Target, a bacterial MIP18 family-like domain-containing protein: MDQNDPKADIIEALKQVYDPEIPVNIHDLGLIYDIDVDDGGKARILMTLTAPACPVAGILPGQVEQAAKAVEGISDAEVELVWDPPWSQERMSEEARLQLGLM

Starting binder, a nanobody numbered sequentially along its chain: QVQLQESGGGLVQAGGSLRLSCAASGSTSGIFLMGWYRQAPGKEREFVAGILRGGPTLYADSVKGRFTISRDNDTVYLQMNSLKPEDTAVYYCAAGGANPSNPPDVTFYWGQGTQVTVSS

A model of the two together, with the target as the first chain:
């Protein structure tokens, strides 16, 4: 892992964060829409959920924030939950599809 | 353990419709996916449609727009419209369970299968 690439480091950290109902990490599930890191080390992460406004909606963004803040070089993290575009199965990686038995 | 019981297969003319159902019983709390796979003679089993615990539905490209999966509690249904001869197969209900002690571990449970035959 390139130690000077904080976006890539955030992605690796997010591969350790799992959806609470689906046994796939949120990166491979396709929940992360955008990651931006400014010159001061502040990260902004756009994400969604597989279904709108479920009981677990408030848990996952906090976990993403904490995972991003733990990355070396990141001073702060802001997570925004968005619903447009809505999540769809086409956003899953090949790894996710294999893990779920879809291939 | 999870037990799956399918019903609804049969013989139908091309262009026709069938509805499959699958009831799950047993230890269903770890099930994240319920759905349908099919296997034609001499071919590998392939995914058809599924529904995730949160509600999202998944479809193979070959059936999108023709098949609709739905769930009522521990029973899943597959409405198959505009059936084609290439849909002929044994359809298996399946449930994917996650091992909470080792999350990427997935165990699949299978029904006995129901024959769907689409005549041309």
């Amino acid at each position: 892992m390139d130690q000077n690439d904080p976006k890539a480091d955030i992605i690796e950290a997010l591969k350790q964060v799992y959806d609470p109902e689906i046994p796939v990490n949120i990166h491979d599930l396709g929940l992360i829409y955008d990651i931006d890191v400014d010159d001061g080390g502040k990260a902004r992460i756009l994400m969604t959920l597989t279904a709108p406004a479920c009981p677990v909606a408030g848990i996952l963004p906090g976990q993403v924030e904490q995972a991003a803040k733990a990355v070396e070089g990141i001073s702060d993290a802001e997570v925004e939950l968005v619903w447009d575009p809505p999540w769809s199965q086409e956003r899953m990686s090949e790894e996710a599809r294999l893990q779920l038995g879809l291939m | 353990q999870v037990q799956l019981q399918e019903s609804g297969g049969g013989l139908v003319q091309a262009g026709g419709s069938l509805r499959l159902s699958c009831a799950a019983s047993g230890s269903t709390s770890g099930i994240f996916l319920m759905g349908w796979y099919r296997q034609a003679p001499g071919k590998e089993r392939e995914f058809v449609a599924g529904i995730l615990r949160g509600g999202p539905t998944l479809y193979a490209d070959s059936v999108k727009g023709r098949f609709t999966i739905s769930r009522d509690n521990d029973t899943v249904y597959l409405q198959m419209n505009s059936l084609k001869p290439e849909d002929t197969a044994v359809y298996y209900c399946a449930a994917g369970g996650a091992n909470p002690s080792n999350p990427p571990d997935v165990t699949f449970y299978w029904g006995q299968g129901t024959q769907v035959t689409v005549s041309s």

The site combined loops and helices, with nonpolar side chains bordered by polar ones. The binder's CDR1 placed F32 against target P23 and L100, while CDR3 reached P23, L100 and G101. CDR2 covered target E21, I22, T50, A51, W87, Q89 and L102, and the framework met E90, G101 and L102. All structures and binding effects here were computed and would need confirming by experiment.

## Step 1: N99S

The binder's N99, in CDR3, had no lasting contact with the target. Under N99S, predicted binding was far better, and the variant became the working design. Serine made no stable contact either, but binder P104 now rested on target P23, so the smaller side chain may have let the loop settle differently.

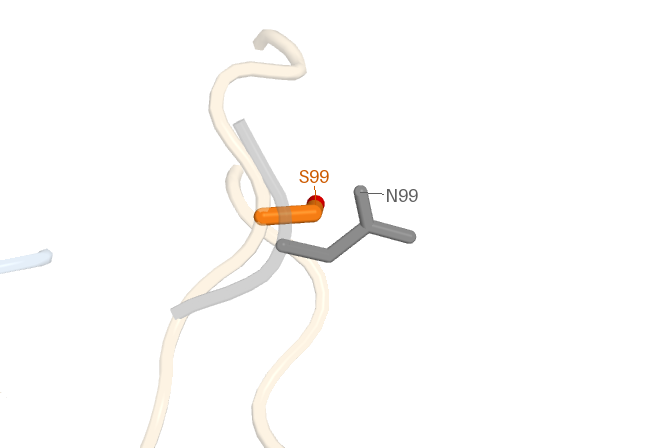
N99S, with the old side chain gray and the new one orange; target residues, blue in other close-ups, were too distant to draw. Here and below, any dashes link polar atoms that lie close in one sampled model; the text follows the consensus of the predictions, so the two can differ.

## Step 2: L52F, G54A, P104G, D105E

Binder L52 lay against target I22, G54 grazed E21 and A51, and P104 met Y18 and P23; D105 had no regular partner. Modelled engagement of the target intensified, and all four mutations were carried forward.

F52 reached target I22, W87 and L100, and the G104 backbone hydrogen-bonded to Q99. A54 made only light contacts and E105 none that lasted. Binder F32 gained target I22, while V106 eased off P23 and F108 off G101. The broader nonpolar ring and the new hydrogen bond plausibly helped, though neither was tested alone.

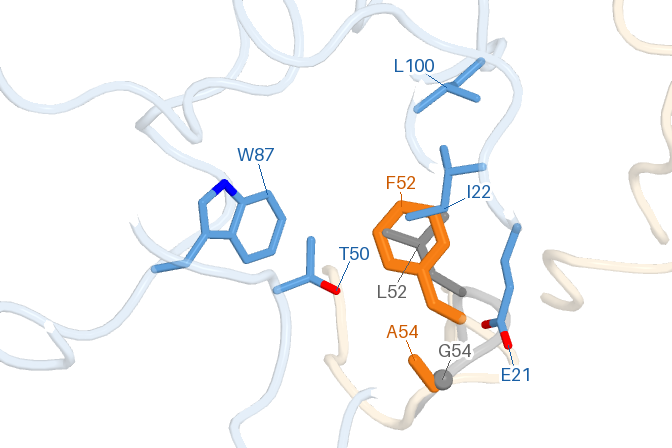
L52F and G54A beside target E21, I22, T50, W87 and L100.

## Step 3: F32Y, F52K, F108V

All three binder phenylalanines touched target L100, with F32 also on I22 and P23, and F52 on I22 and W87. Following the mutations, the complex showed severely impaired predicted binding. The binder could not be placed reliably. Burying lysine among nonpolar groups was a likely cost, inseparable here from the added hydroxyl and the lost ring at 108.

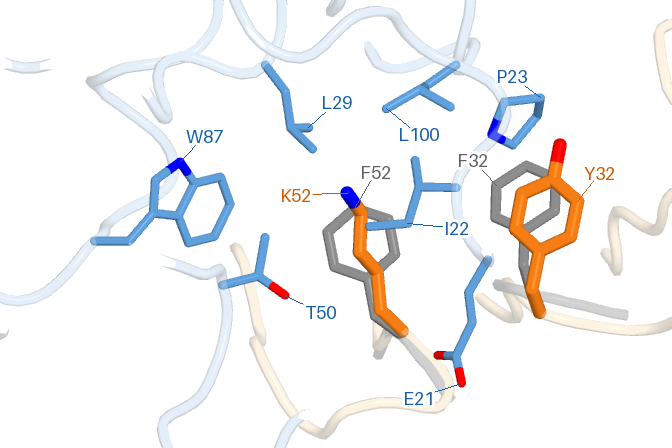
F32Y and F52K, laid onto the earlier pose, near target I22, P23, W87 and L100.

## Step 4: F32W, L33W, F52Y, P56L

Binder F32 and F52 shared target I22 and L100, L33 brushed L100, and P56 sat on T50 and W87. The mutations were predicted to leave the binder holding the target far less tightly. No dependable arrangement emerged; four larger side chains may have overfilled the interface.

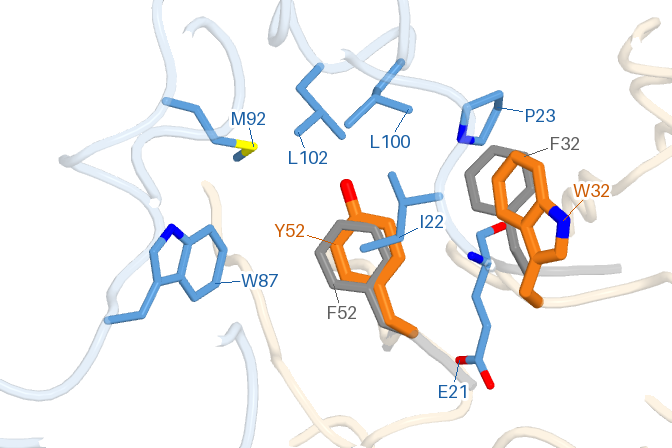
F52Y and F32W, overlaid on the earlier pose, among target I22, P23, W87 and L100.

## Step 5: L58I

The binder's L58, in CDR2, lay against target Q89 and L102. As a result of L58I, computed affinity decreased sharply. Isoleucine kept Q89 but lost L102, and binder F52 lost target W87, although F108 regained G101. The two isomers are similarly hydrophobic, so shape probably mattered: branching next to the backbone seemed to shorten the reach toward L102 and disturb neighbouring packing.

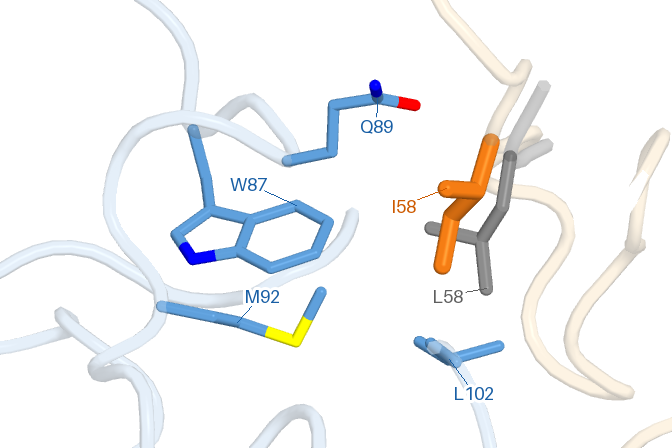
L58I with target W87, Q89, M92 and L102.

## Step 6: A54G, P56I, E105D, F108H

Binder P56 met target T50 and W87, and F108 met L100. The two reversions involved A54, lightly touching E21, T50 and A51, and the unengaged E105. The expected effect was much weaker binding. The binder's position became uncertain. Since G54 and D105 had been tolerated earlier, suspicion fell on the loss of proline and the more polar ring at 108.

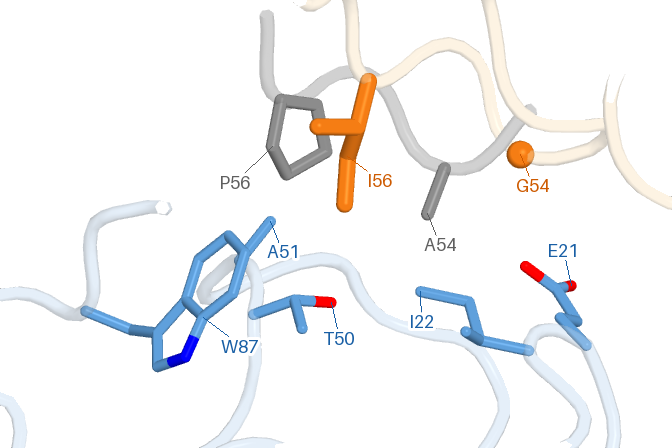
P56I and A54G near target E21, T50, A51 and W87.

## Step 7: R53Q, A54V, L58I, G104L

Binder R53 and A54 skimmed target E21, L58 touched Q89 and L102, and G104 hydrogen-bonded to Q99. Under these mutations, predicted binding was far worse. No trustworthy complex was obtained. L58I had been damaging alone, which left the contribution of the other three unclear.

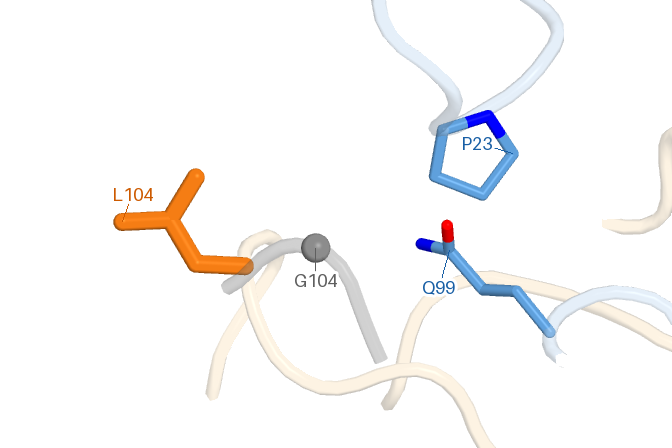
G104L, superposed on the earlier pose, beside target P23 and Q99.

## Step 8: L58Y

Tyrosine replaced the binder leucine that adjoined target Q89 and L102. Modelled engagement by the L58Y variant waned greatly. The binder had no well-defined placement, perhaps because a long, rigid ring could not fit the space that leucine occupied.

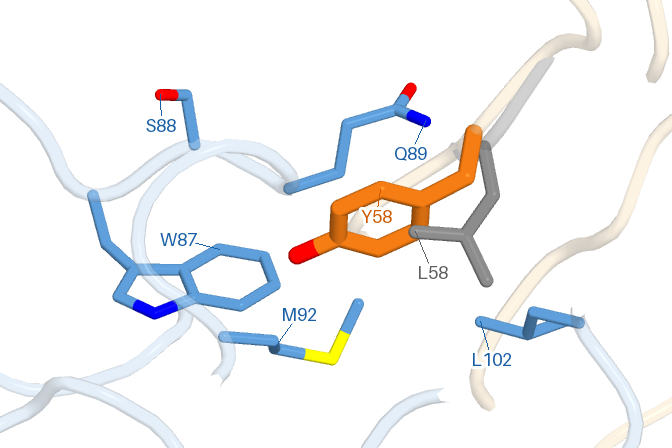
L58Y, laid onto the earlier pose, among target W87, Q89, M92 and L102.

## Step 9: P56V

The binder's P56 held its ring against target T50 and W87. Following P56V, the complex showed greatly impaired binding in the prediction. New contacts could not be assigned. Valine is nonpolar and of similar size, which suggested that proline contributed something more specific, such as restraint of the CDR2 backbone or a close fit to tryptophan.

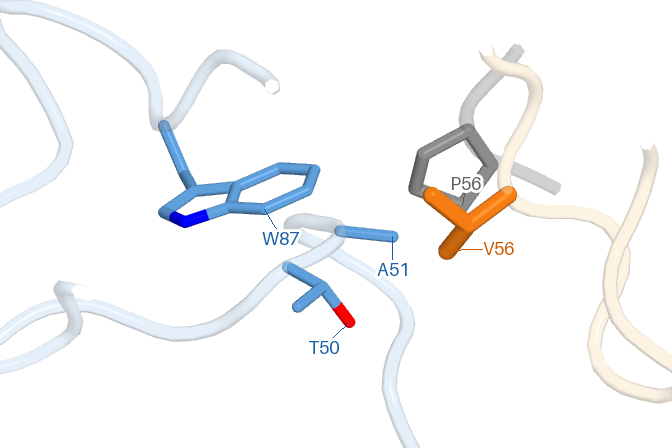
P56V with target T50, A51 and W87.

## Step 10: A54Y, P56H, L58Y

These CDR2 positions ran from a light touch on target E21, through T50 and W87, to Q89 and L102. The mutations were expected to leave the binder attached far less tightly. Its orientation was unresolved, consistent with the separate replacements of P56 and L58; A54Y could not be judged on its own.

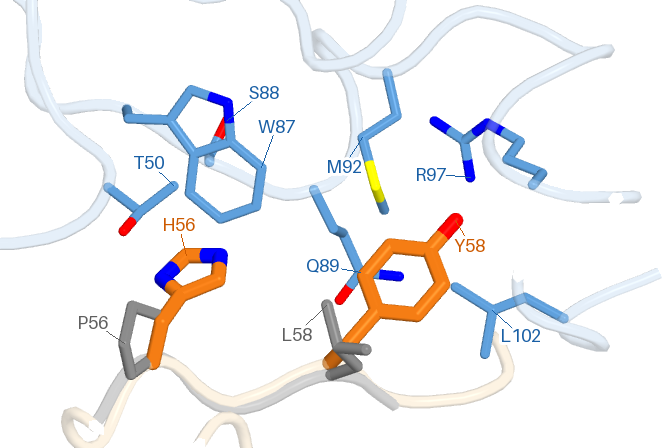
L58Y and P56H, overlaid on the earlier pose, near target T50, W87, Q89 and L102.

## Step 11: F32A, F52M, L58Y, G104S

Binder F32 and F52 covered target I22 and L100, L58 met Q89 and L102, and G104 bonded to Q99. As a result of the mutations, predicted affinity fell steeply. No credible binding geometry remained. L58Y might have sufficed, and removing two aromatic rings probably reduced nonpolar coverage as well.

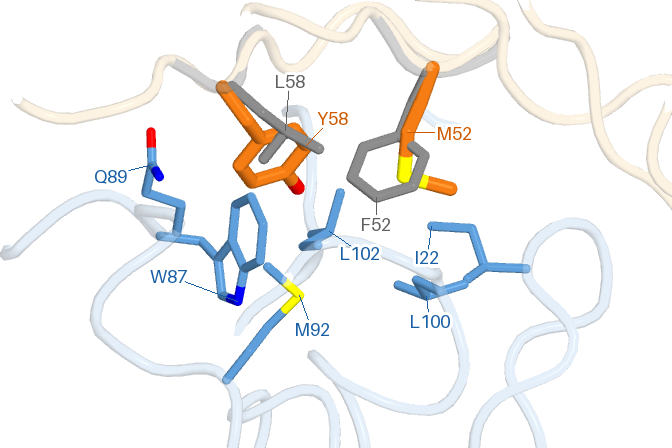
L58Y and F52M, superposed on the earlier pose, with target I22, W87, Q89, L100 and L102.

## Step 12: F32R

The binder's F32 bridged target I22, P23 and L100. The computed effect of F32R was much weaker binding. The interface could no longer be modelled with confidence. Although target E21 was nearby, arginine presumably brought a strongly hydrated charge to a patch better suited to a hydrocarbon ring.

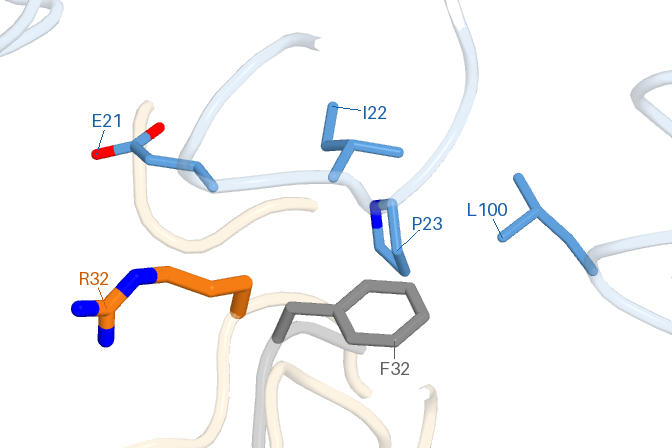
F32R beside target E21, I22, P23 and L100.

## Step 13: F52W, Y59Q, V106L, F108Y

Binder F52, F108 and, more faintly, V106 converged on target L100, while the Y59 backbone hydrogen-bonded to Q89. Under these mutations, modelled binding was far poorer. No convincing fit was found. Three enlarged side chains may have crowded L100, whereas a backbone bond could in principle have survived Y59Q.

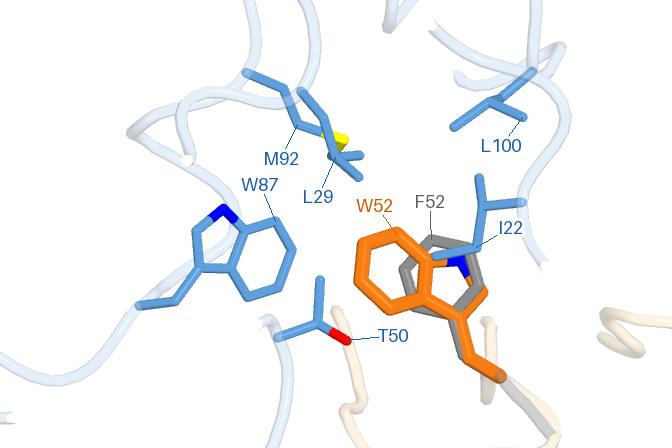
F52W, laid onto the earlier pose, among target I22, W87, M92 and L100.

## Step 14: F52L, L58I, Y59V

Binder F52 touched target I22, W87 and L100; L58 and Y59 both met Q89, and L58 also L102. Predicted engagement by this variant dropped a long way. Its placement was doubtful, unlike that of L58I alone, hinting that F52L, Y59V or both added to the harm.

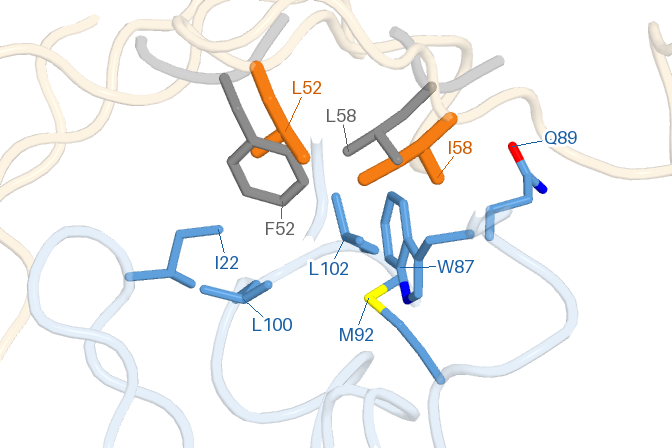
L58I and F52L with target I22, W87, Q89, L100 and L102.

## Step 15: P56M, G104K, F108L

Binder P56 rested on target T50 and W87, G104 bonded to Q99, and F108 touched L100. Following the mutations, the complex showed heavily impaired computed binding. There was no reliable structure to inspect. Losing proline was again a plausible cause, though the CDR3 mutations may have contributed.

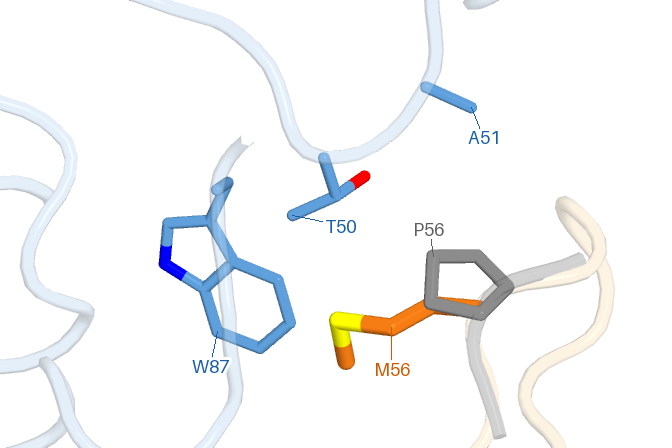
P56M near target T50, A51 and W87.

## Step 16: I31V, M34R, S101Y

The binder's I31 and M34, in CDR1, and S101, in CDR3, had no persistent target contacts. The mutations were predicted to leave the binder holding the target more tightly, and all three entered the working design. None of the new side chains engaged steadily, although binder F108 regained target G101. An indirect effect on loop shape was possible, but the contacts did not establish a cause.

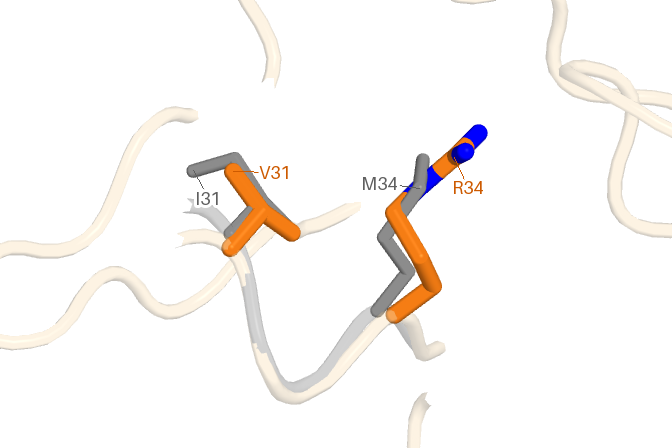
I31V and M34R, with no target residue near enough to draw.

## Step 17: R34M, F52L, T57P, F108H

In the new working design, R34 lacked a stable target partner and T57 grazed target Q89. Binder F52 covered I22, W87 and L100, and F108 met L100 and G101. The expected effect of the mutations was far weaker binding. The binding mode was undetermined. Losing both phenyl rings around L100, or constraining CDR2 with a second proline, could have been responsible.

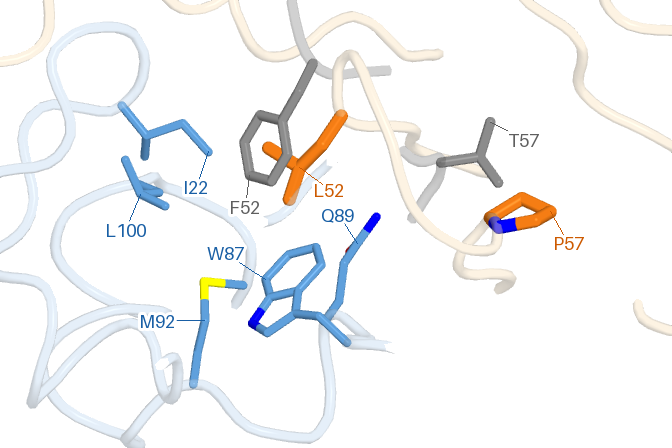
F52L and T57P beside target I22, W87, Q89 and L100.

## The resulting design

The best design came from step 16 and was predicted to bind far better than the start, with a confidently modelled interface. It carried I31V, M34R, L52F, G54A, N99S, S101Y, P104G and D105E.

Final sequence: QVQLQESGGGLVQAGGSLRLSCAASGSTSGVFLRGWYRQAPGKEREFVAGIFRAGPTLYADSVKGRFTISRDNDTVYLQMNSLKPEDTAVYYCAAGGASPYNPGEVTFYWGQGTQVTVSS

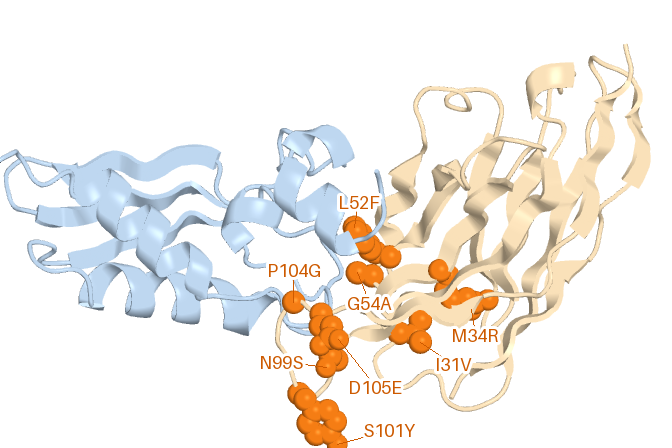
The whole final complex, with the target pale blue, the binder pale orange and side chains differing from the start as orange spheres.

## What the target favored

The predictions favored a closely fitted nonpolar surface. Binder F32, F52 and F108 gathered around target L100, with F32 extending to I22 and P23, and F52 to I22 and W87. Binder P56 covered target T50, A51 and W87, and L58 spanned W87, Q89 and L102. Single mutations supported phenylalanine at 32, proline at 56 and leucine at 58; the case for F52 and F108 rested on combined changes.

Around this core, the backbones of binder Y59 and G104 hydrogen-bonded to target Q89 and Q99. In the framework, which was never varied, Y37 bonded to the backbone of target G101, F47 lay against L102, and K64 formed a salt bridge with E90.

The predictions argued against arginine at 32, valine at 56 and isoleucine or tyrosine at 58, and more tentatively against added bulk or polarity elsewhere in the core. They favored preserving those shapes while adjusting loop positions that made no direct contact, most clearly with serine at binder position 99.